Mutating a minibinder against a Clp protease N-terminal domain-containing protein

The target was a Clp protease N-terminal domain-containing protein from Betaproteobacteria.

Target sequence: MSVSLKSLIERLTPAARQALEQAANRALGRTHFEVEIEHVLLALLDQQDNAAQAALLALGIPADTLGRELDAAQDSFRTGNTRNPVLSAWLPRWLEKARLLASMEHSEADISTLDLLLALWHDDALRNAVQSSSRSLAAQGRYGGAARRLSRAAPPRRRRQCIACRPPGTGRRRHGT

Starting binder sequence: MFSSSKSKKIALRFDFLESRFPDNDEDSERGLLVYIPFLTFLDNGGNEEKYKNVEKFLDRFEEQYREEYGDKDFFEEE

Structure prediction before any mutation:
Amino acid sequence: MSVSLKSLIERLTPAARQALEQAANRALGRTHFEVEIEHVLLALLDQQDNAAQAALLALGIPADTLGRELDAAQDSFRTGNTRNPVLSAWLPRWLEKARLLASMEHSEADISTLDLLLALWHDDALRNAVQSSSRSLAAQGRYGGAARRLSRAAPPRRRRQCIACRPPGTGRRRHGT
Amino acid sequence: MFSSSKSKKIALRFDFLESRFPDNDEDSERGLLVYIPFLTFLDNGGNEEKYKNVEKFLDRFEEQYREEYGDKDFFEEE
Repeated sequence: MSVSLKSLIERLTPAARQALEQAANRALGRTHFEVEIEHVLLALLDQQDNAAQAALLALGIPADTLGRELDAAQDSFRTGNTRNPVLSAWLPRWLEKARLLASMEHSEADISTLDLLLALWHDDALRNAVQSSSRSLAAQGRYGGAARRLSRAAPPRRRRQCIACRPPGTGRRRHGT
Repeated sequence: MFSSSKSKKIALRFDFLESRFPDNDEDSERGLLVYIPFLTFLDNGGNEEKYKNVEKFLDRFEEQYREEYGDKDFFEEE
């Protein structure tokens, strides 16, 4: 059952949707069977707006090293698909988690590139799924640390994506958007 | 509103493919791969000259549909 996957895709920012499209192109050109998280991350790294590269820099993750790790993982995927690829089951989970993060930041949430990146650490299953493909992503430890770094690096006018970066002890759910 | 007869044809091709990939796990996921570029096509004002990837995906999904389900009459009216 593909509940809400179409609606999740509809909520992607244009940049995030372009990355998903380019991920499909990557899988198709390589005769892979599924569009995987690694395809999407590589597509995000290739984007001209550099949003993913800027976020990775703020997280202390070297984009060149990550790109090489993801390329190697991509090269290991099963090939020989004569049909169009399907979306990996990891993608709905990833998009759902990213939507939750985006919703925590403001009431009308598009799923941004930053939300996608943060979601990889927010969910243990997603984090475990990418650890085998990237030591750079695995080394970034806790969601709280990543969120704090992005909160400090985000200028006043980034789409604020750091959902978990709230001071403790305010007593209310923090959520103003 | 689509800017050309080619743009309107793209929308009809998408509607056909979407109606042929019903909601089940495998086929709905394949239909979503053409839906993604179709949304980008719409964001560009339904203008295939500003965004050409939608036709590439339509071509490939139509080809796969023909191979799996036979007949090449994708564009016949219901």

Every structure and outcome here was predicted by computer, and nothing was measured at the bench.

The first variant put Thr40Glu/Phe57Leu/Arg60Ile into the binder, and predicted affinity fell sharply. In the starting design, Thr40 in helix 2 hydrogen-bonded to target Arg17. In helix 3, Phe57 lay against target Glu21, Ala24 and Asn25, while Arg60 touched target Leu28 and hydrogen-bonded to target Asn84. The variant could not be placed reliably on the target. Losing the aromatic ring or the hydrogen bonds may have mattered, but no single mutation could be blamed. The starting design remained the reference.

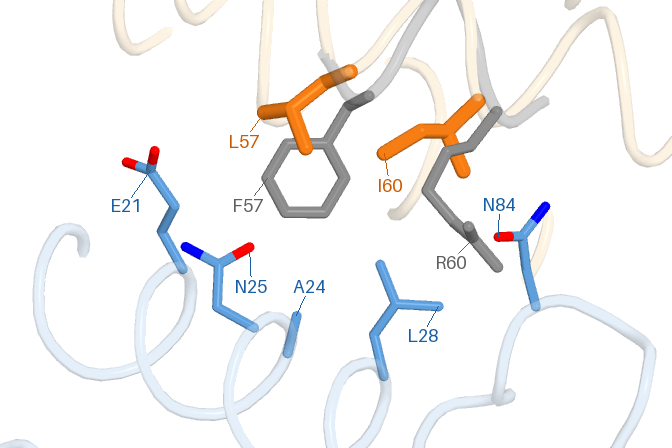
Phe57Leu and Arg60Ile laid onto the reference pose, with old side chains in gray, new ones in orange, and target Glu21, Ala24, Asn25, Leu28 and Asn84 in blue. Dashes in these pictures mark polar contacts in a single prediction; the text counts only contacts that most of the models share.

Arg30Glu, in binder helix 2, was predicted to be neutral. The arginine had rested on target Val86, close to the like charge of target Arg83. Glutamate removed that repulsion but found no lasting partner as the pose shifted, so gains and losses may have cancelled. It was not kept.

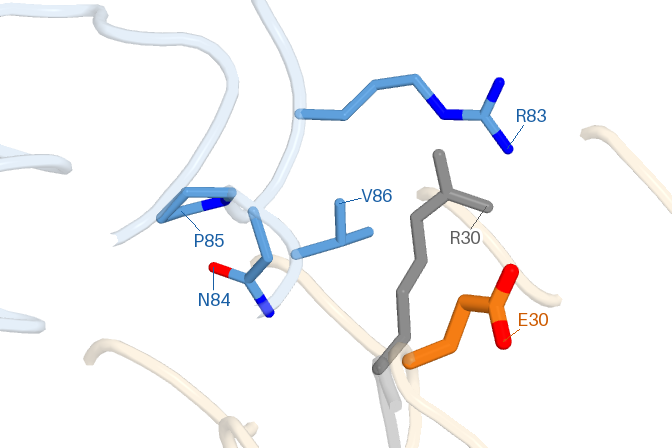
Arg30Glu beside target Arg83, Asn84, Pro85 and Val86.

With Tyr65Asn, in binder helix 3, predicted affinity rose greatly, and this variant became the reference. Neither side chain held a steady contact with the target, so the effect was presumably indirect. The binder shifted: its Leu33 left target Val35 and gained target Ala24 and Val86, and its Thr40 reached target Glu21. Removing a bulky ring may have let the helices settle more favorably.

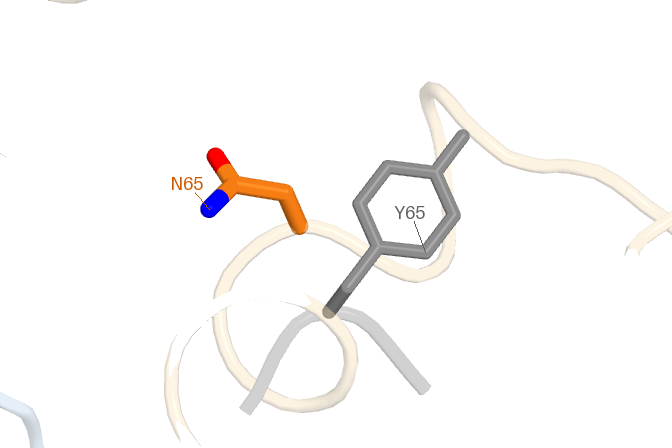
Tyr65Asn, with no target residue near enough to be drawn.

Thr40Ala left predicted affinity about the same and was not carried forward. In the reference, the threonine touched target Arg17 and Glu21 and hydrogen-bonded to the latter. Alanine, in a shifted pose, kept only the packing against Glu21, suggesting that the hydroxyl contributed little.

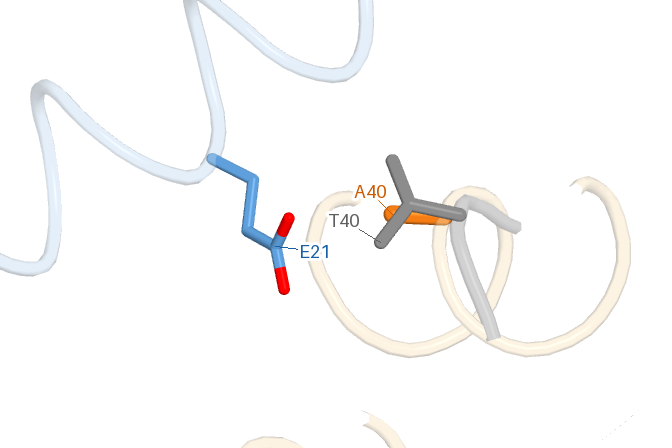
Thr40Ala near target Glu21, with the old binder laid onto the new pose.

Gln64Arg, in binder helix 3, was predicted to be strongly deleterious. Glutamine had lain against target Arg83 and hydrogen-bonded to the backbone of target Asn84. The longer arginine bonded instead to the backbone of target Leu28 and touched target Thr82 and Arg83. The pose moved, separating binder Leu33 from target Val86 and Leu87. Extra length, or a positive charge beside target Arg83, probably disturbed the fit along this loop.

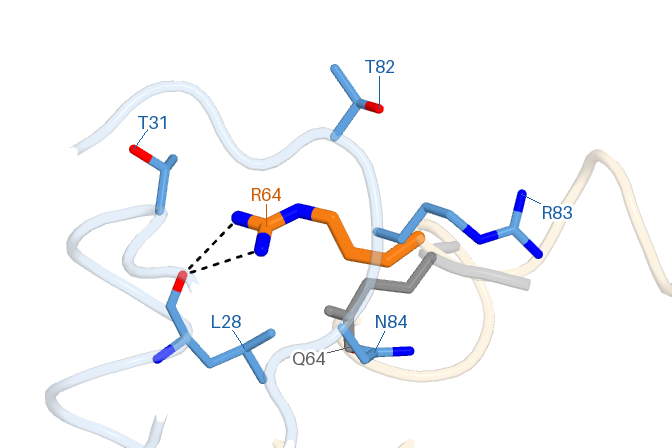
Gln64Arg among target Leu28, Thr82, Arg83 and Asn84, with the old binder laid onto the new pose.

Predicted affinity fell with Phe61Tyr, also in binder helix 3. Both rings only grazed target Asn84, so the contacts did not explain the cost of the added hydroxyl.

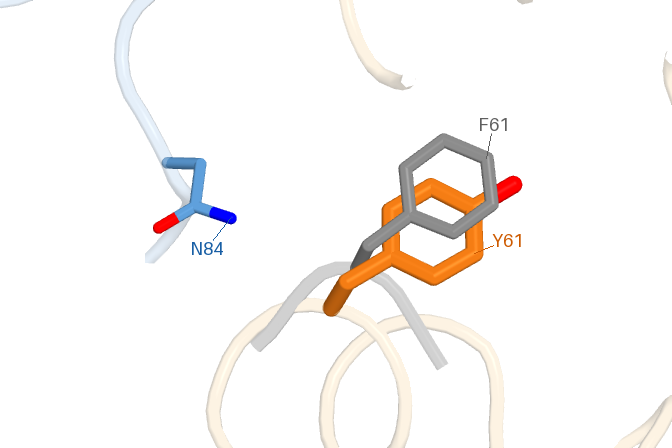
Phe61Tyr next to target Asn84.

Glu18Trp/Tyr35Asp/Leu39Thr brought a steep fall in predicted affinity. Glu18, in binder helix 1, had formed a salt bridge with target Lys6. In helix 2, Tyr35 had touched that lysine and hydrogen-bonded to target Glu10, while Leu39 lay against target Glu10 and Arg17. No dependable pose emerged for the variant. The lost salt bridge, the smaller side chains at 35 and 39, and a new negative charge near target Glu10 were all plausible causes.

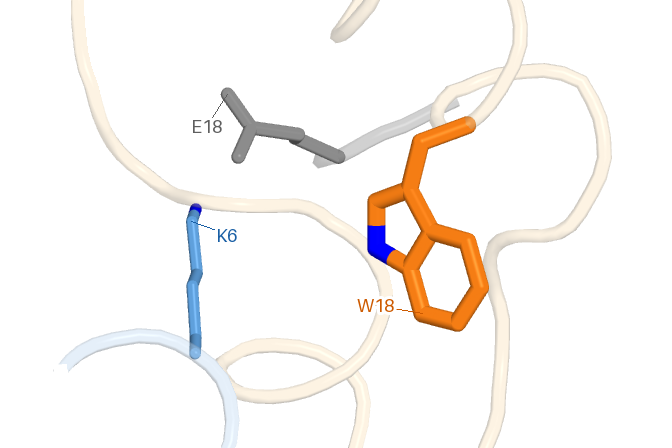
Glu18Trp near target Lys6, with the variant laid onto the reference pose.

Leu33Phe, in binder helix 2, was predicted to be highly deleterious. Leucine had nestled among target Ala24, Pro85, Val86 and Leu87. Phenylalanine kept Ala24 and Pro85 but traded the others for target Asn84. As the pose shifted, binder Leu32 lost target Ile9, and hydrogen bonds from helix 3 to target Asn25 and Asn84 broke. The ring seemed too bulky for this site, despite being hydrophobic.

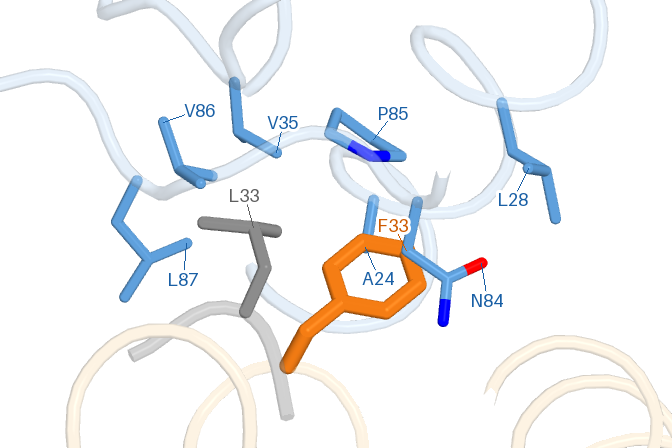
Leu33Phe among target Ala24, Asn84, Pro85, Val86 and Leu87.

Asp23Leu, in a binder loop, made little difference to predicted affinity, and the reference stood. A salt bridge with target Lys6 gave way to packing against the same residue. Lysine offers a hydrocarbon stem as well as a charged tip, so one interaction may have replaced the other.

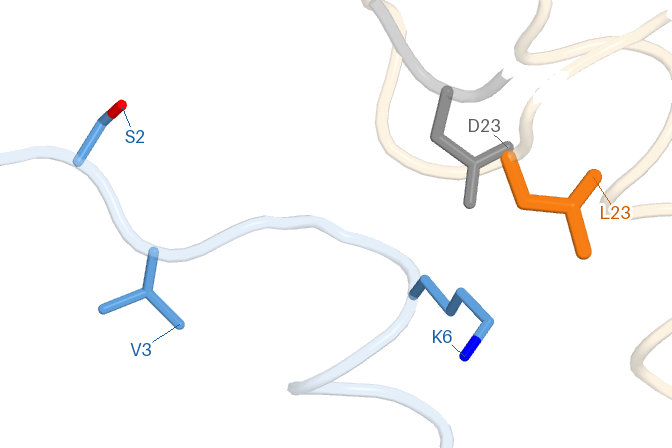
Asp23Leu near target Ser2, Val3 and Lys6.

For Leu32Val/Thr40Ile/Gln64Glu, predicted affinity fell a long way. Leu32, in binder helix 2, had reached target Leu5, Lys6 and Ile9, whereas the shorter valine reached only Leu5. Binder Ile40 packed against target Arg17, Gln18 and Glu21 without threonine's hydrogen bond, and binder Glu64 retained the bond to the backbone of target Asn84. Thinner packing at position 32 was a reasonable suspect, although that mutation was not tested alone.

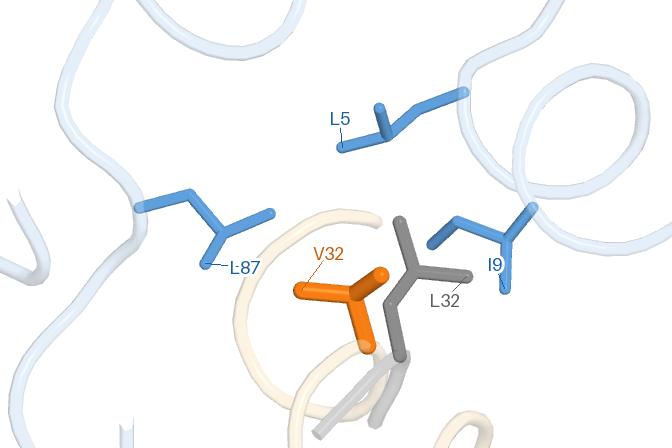
Leu32Val near target Leu5, Ile9 and Leu87, with the old binder laid onto the new pose.

Pro37Val, in binder helix 2, was predicted to be beneficial and joined Tyr65Asn in the reference. Both residues touched target Glu21, while nearby binder Leu33 exchanged target Val86 and Leu87 for target Val35. Proline lacks the backbone amide hydrogen that helical bonding uses, so the gain may have come from a more regular helix.

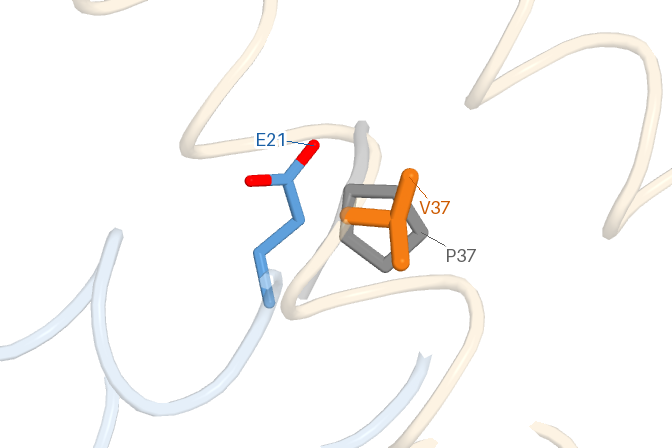
Pro37Val beside target Glu21.

Arg30Glu, tried on this new reference, was again predicted to be neutral and was set aside. This time glutamate turned the like-charge pairing with target Arg83 into a salt bridge, and binder Glu29 reached target Val86. Charged groups give up favorable contact with water when they pair, which may explain the lack of a net gain.

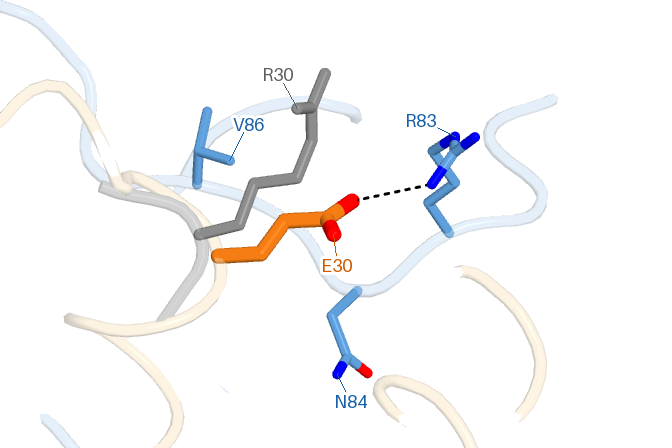
Arg30Glu with target Arg83, Asn84 and Val86.

Predicted affinity held steady with Asn53Ser, in binder helix 3, leaving the reference unchanged. Serine preserved asparagine's hydrogen bonds to target Glu21 and Asn25, so either small polar side chain appeared adequate.

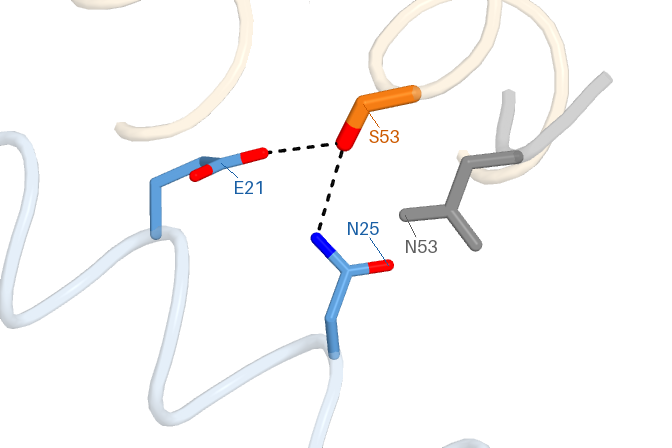
Asn53Ser facing target Glu21 and Asn25.

With Pro22Phe/Arg30Glu/Leu33Val, predicted affinity rose, and all three mutations entered the reference. Pro22, in a binder loop, had no lasting target contact, whereas phenylalanine lay against target Lys6. Binder Glu30 paired with target Arg83 and touched target Val86. At position 33, leucine's contacts with target Ala24, Val35 and Pro85 gave way to valine's with target Val86 and Leu87. Since Arg30Glu alone had been neutral, the gain probably involved the new ring, the compact valine or the combination, but their shares could not be separated.

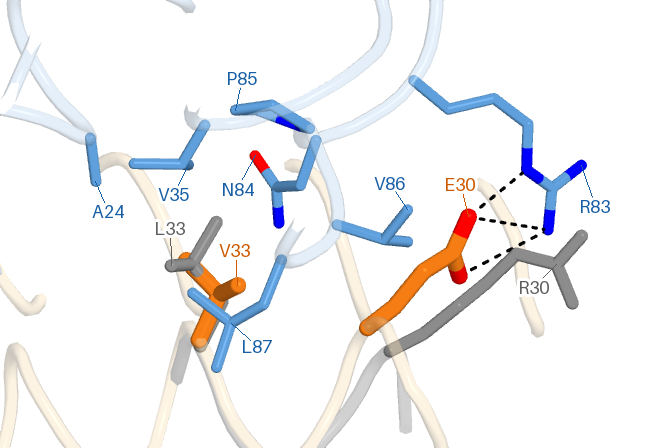
Leu33Val and Arg30Glu near target Ala24, Val35 and the loop from Arg83 to Leu87.

Arg20Lys/Thr40Ala/Asn53Ser was predicted to be neutral and was not adopted. Position 20, in binder helix 1, had no steady target partner before or after. Binder Ala40 kept target Glu21 but lost target Gln18, and binder Ser53 maintained the hydrogen bonds to target Glu21 and Asn25. This agreed with the single mutations at 40 and 53.

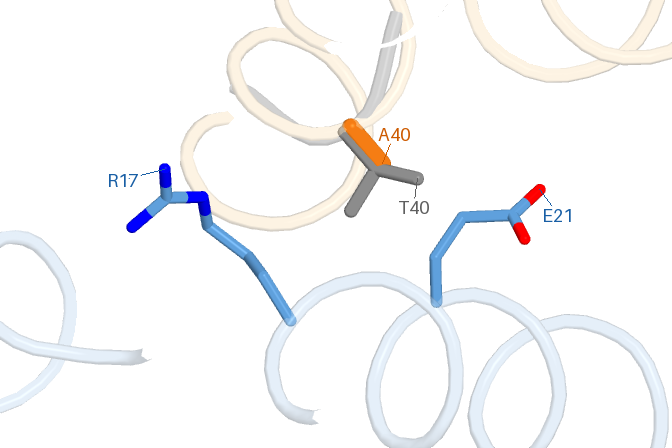
Thr40Ala near target Arg17 and Glu21, with the old binder laid onto the new pose.

The best design overall carried Pro22Phe/Arg30Glu/Leu33Val/Pro37Val/Tyr65Asn. Its predicted affinity was far above that of the starting binder, and its interface was modelled with confidence.

Final binder sequence: MFSSSKSKKIALRFDFLESRFFDNDEDSEEGLVVYIVFLTFLDNGGNEEKYKNVEKFLDRFEEQNREEYGDKDFFEEE

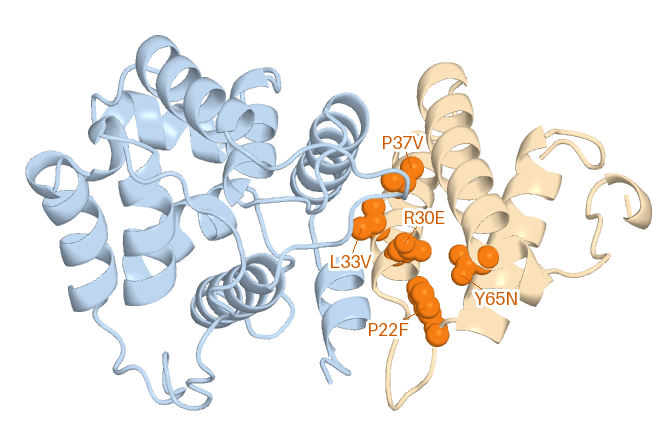
The whole final complex, with the target in pale blue, the binder in pale orange and the mutated side chains as orange spheres.

Taken together, the predictions favored a binder whose helix 2 presented a hydrophobic face: Leu32 against target Leu5 and Ile9, Ile36 against target Ile9, Leu20 and Leu87, and an aliphatic residue at 33 beside target Val86 and Leu87. Polar partners surrounded this patch, with binder Glu18, Tyr35 and Asp43 meeting target Lys6, Glu10 and Arg17 respectively, while binder Phe22 also covered the lysine. Helix 3 supplied a small hydrogen-bonding residue at 53 for target Glu21 and Asn25, an aromatic ring at 57 over target Ala24 and Leu28, and Arg60 and Gln64 along the target loop around Arg83. Several of these roles rested only on modelled contacts or combined mutations.

The clearest predicted gains came from asparagine in place of tyrosine at 65 and valine in place of proline at 37, neither of which added a target contact of its own. Position 23 tolerated leucine, 30 either charge, and 40 alanine. The predictions favored avoiding phenylalanine at 33, arginine at 64 and tyrosine at 61, along with the combinations that shortened Leu32, replaced Phe57 and Arg60, or stripped away Glu18, Tyr35 and Leu39.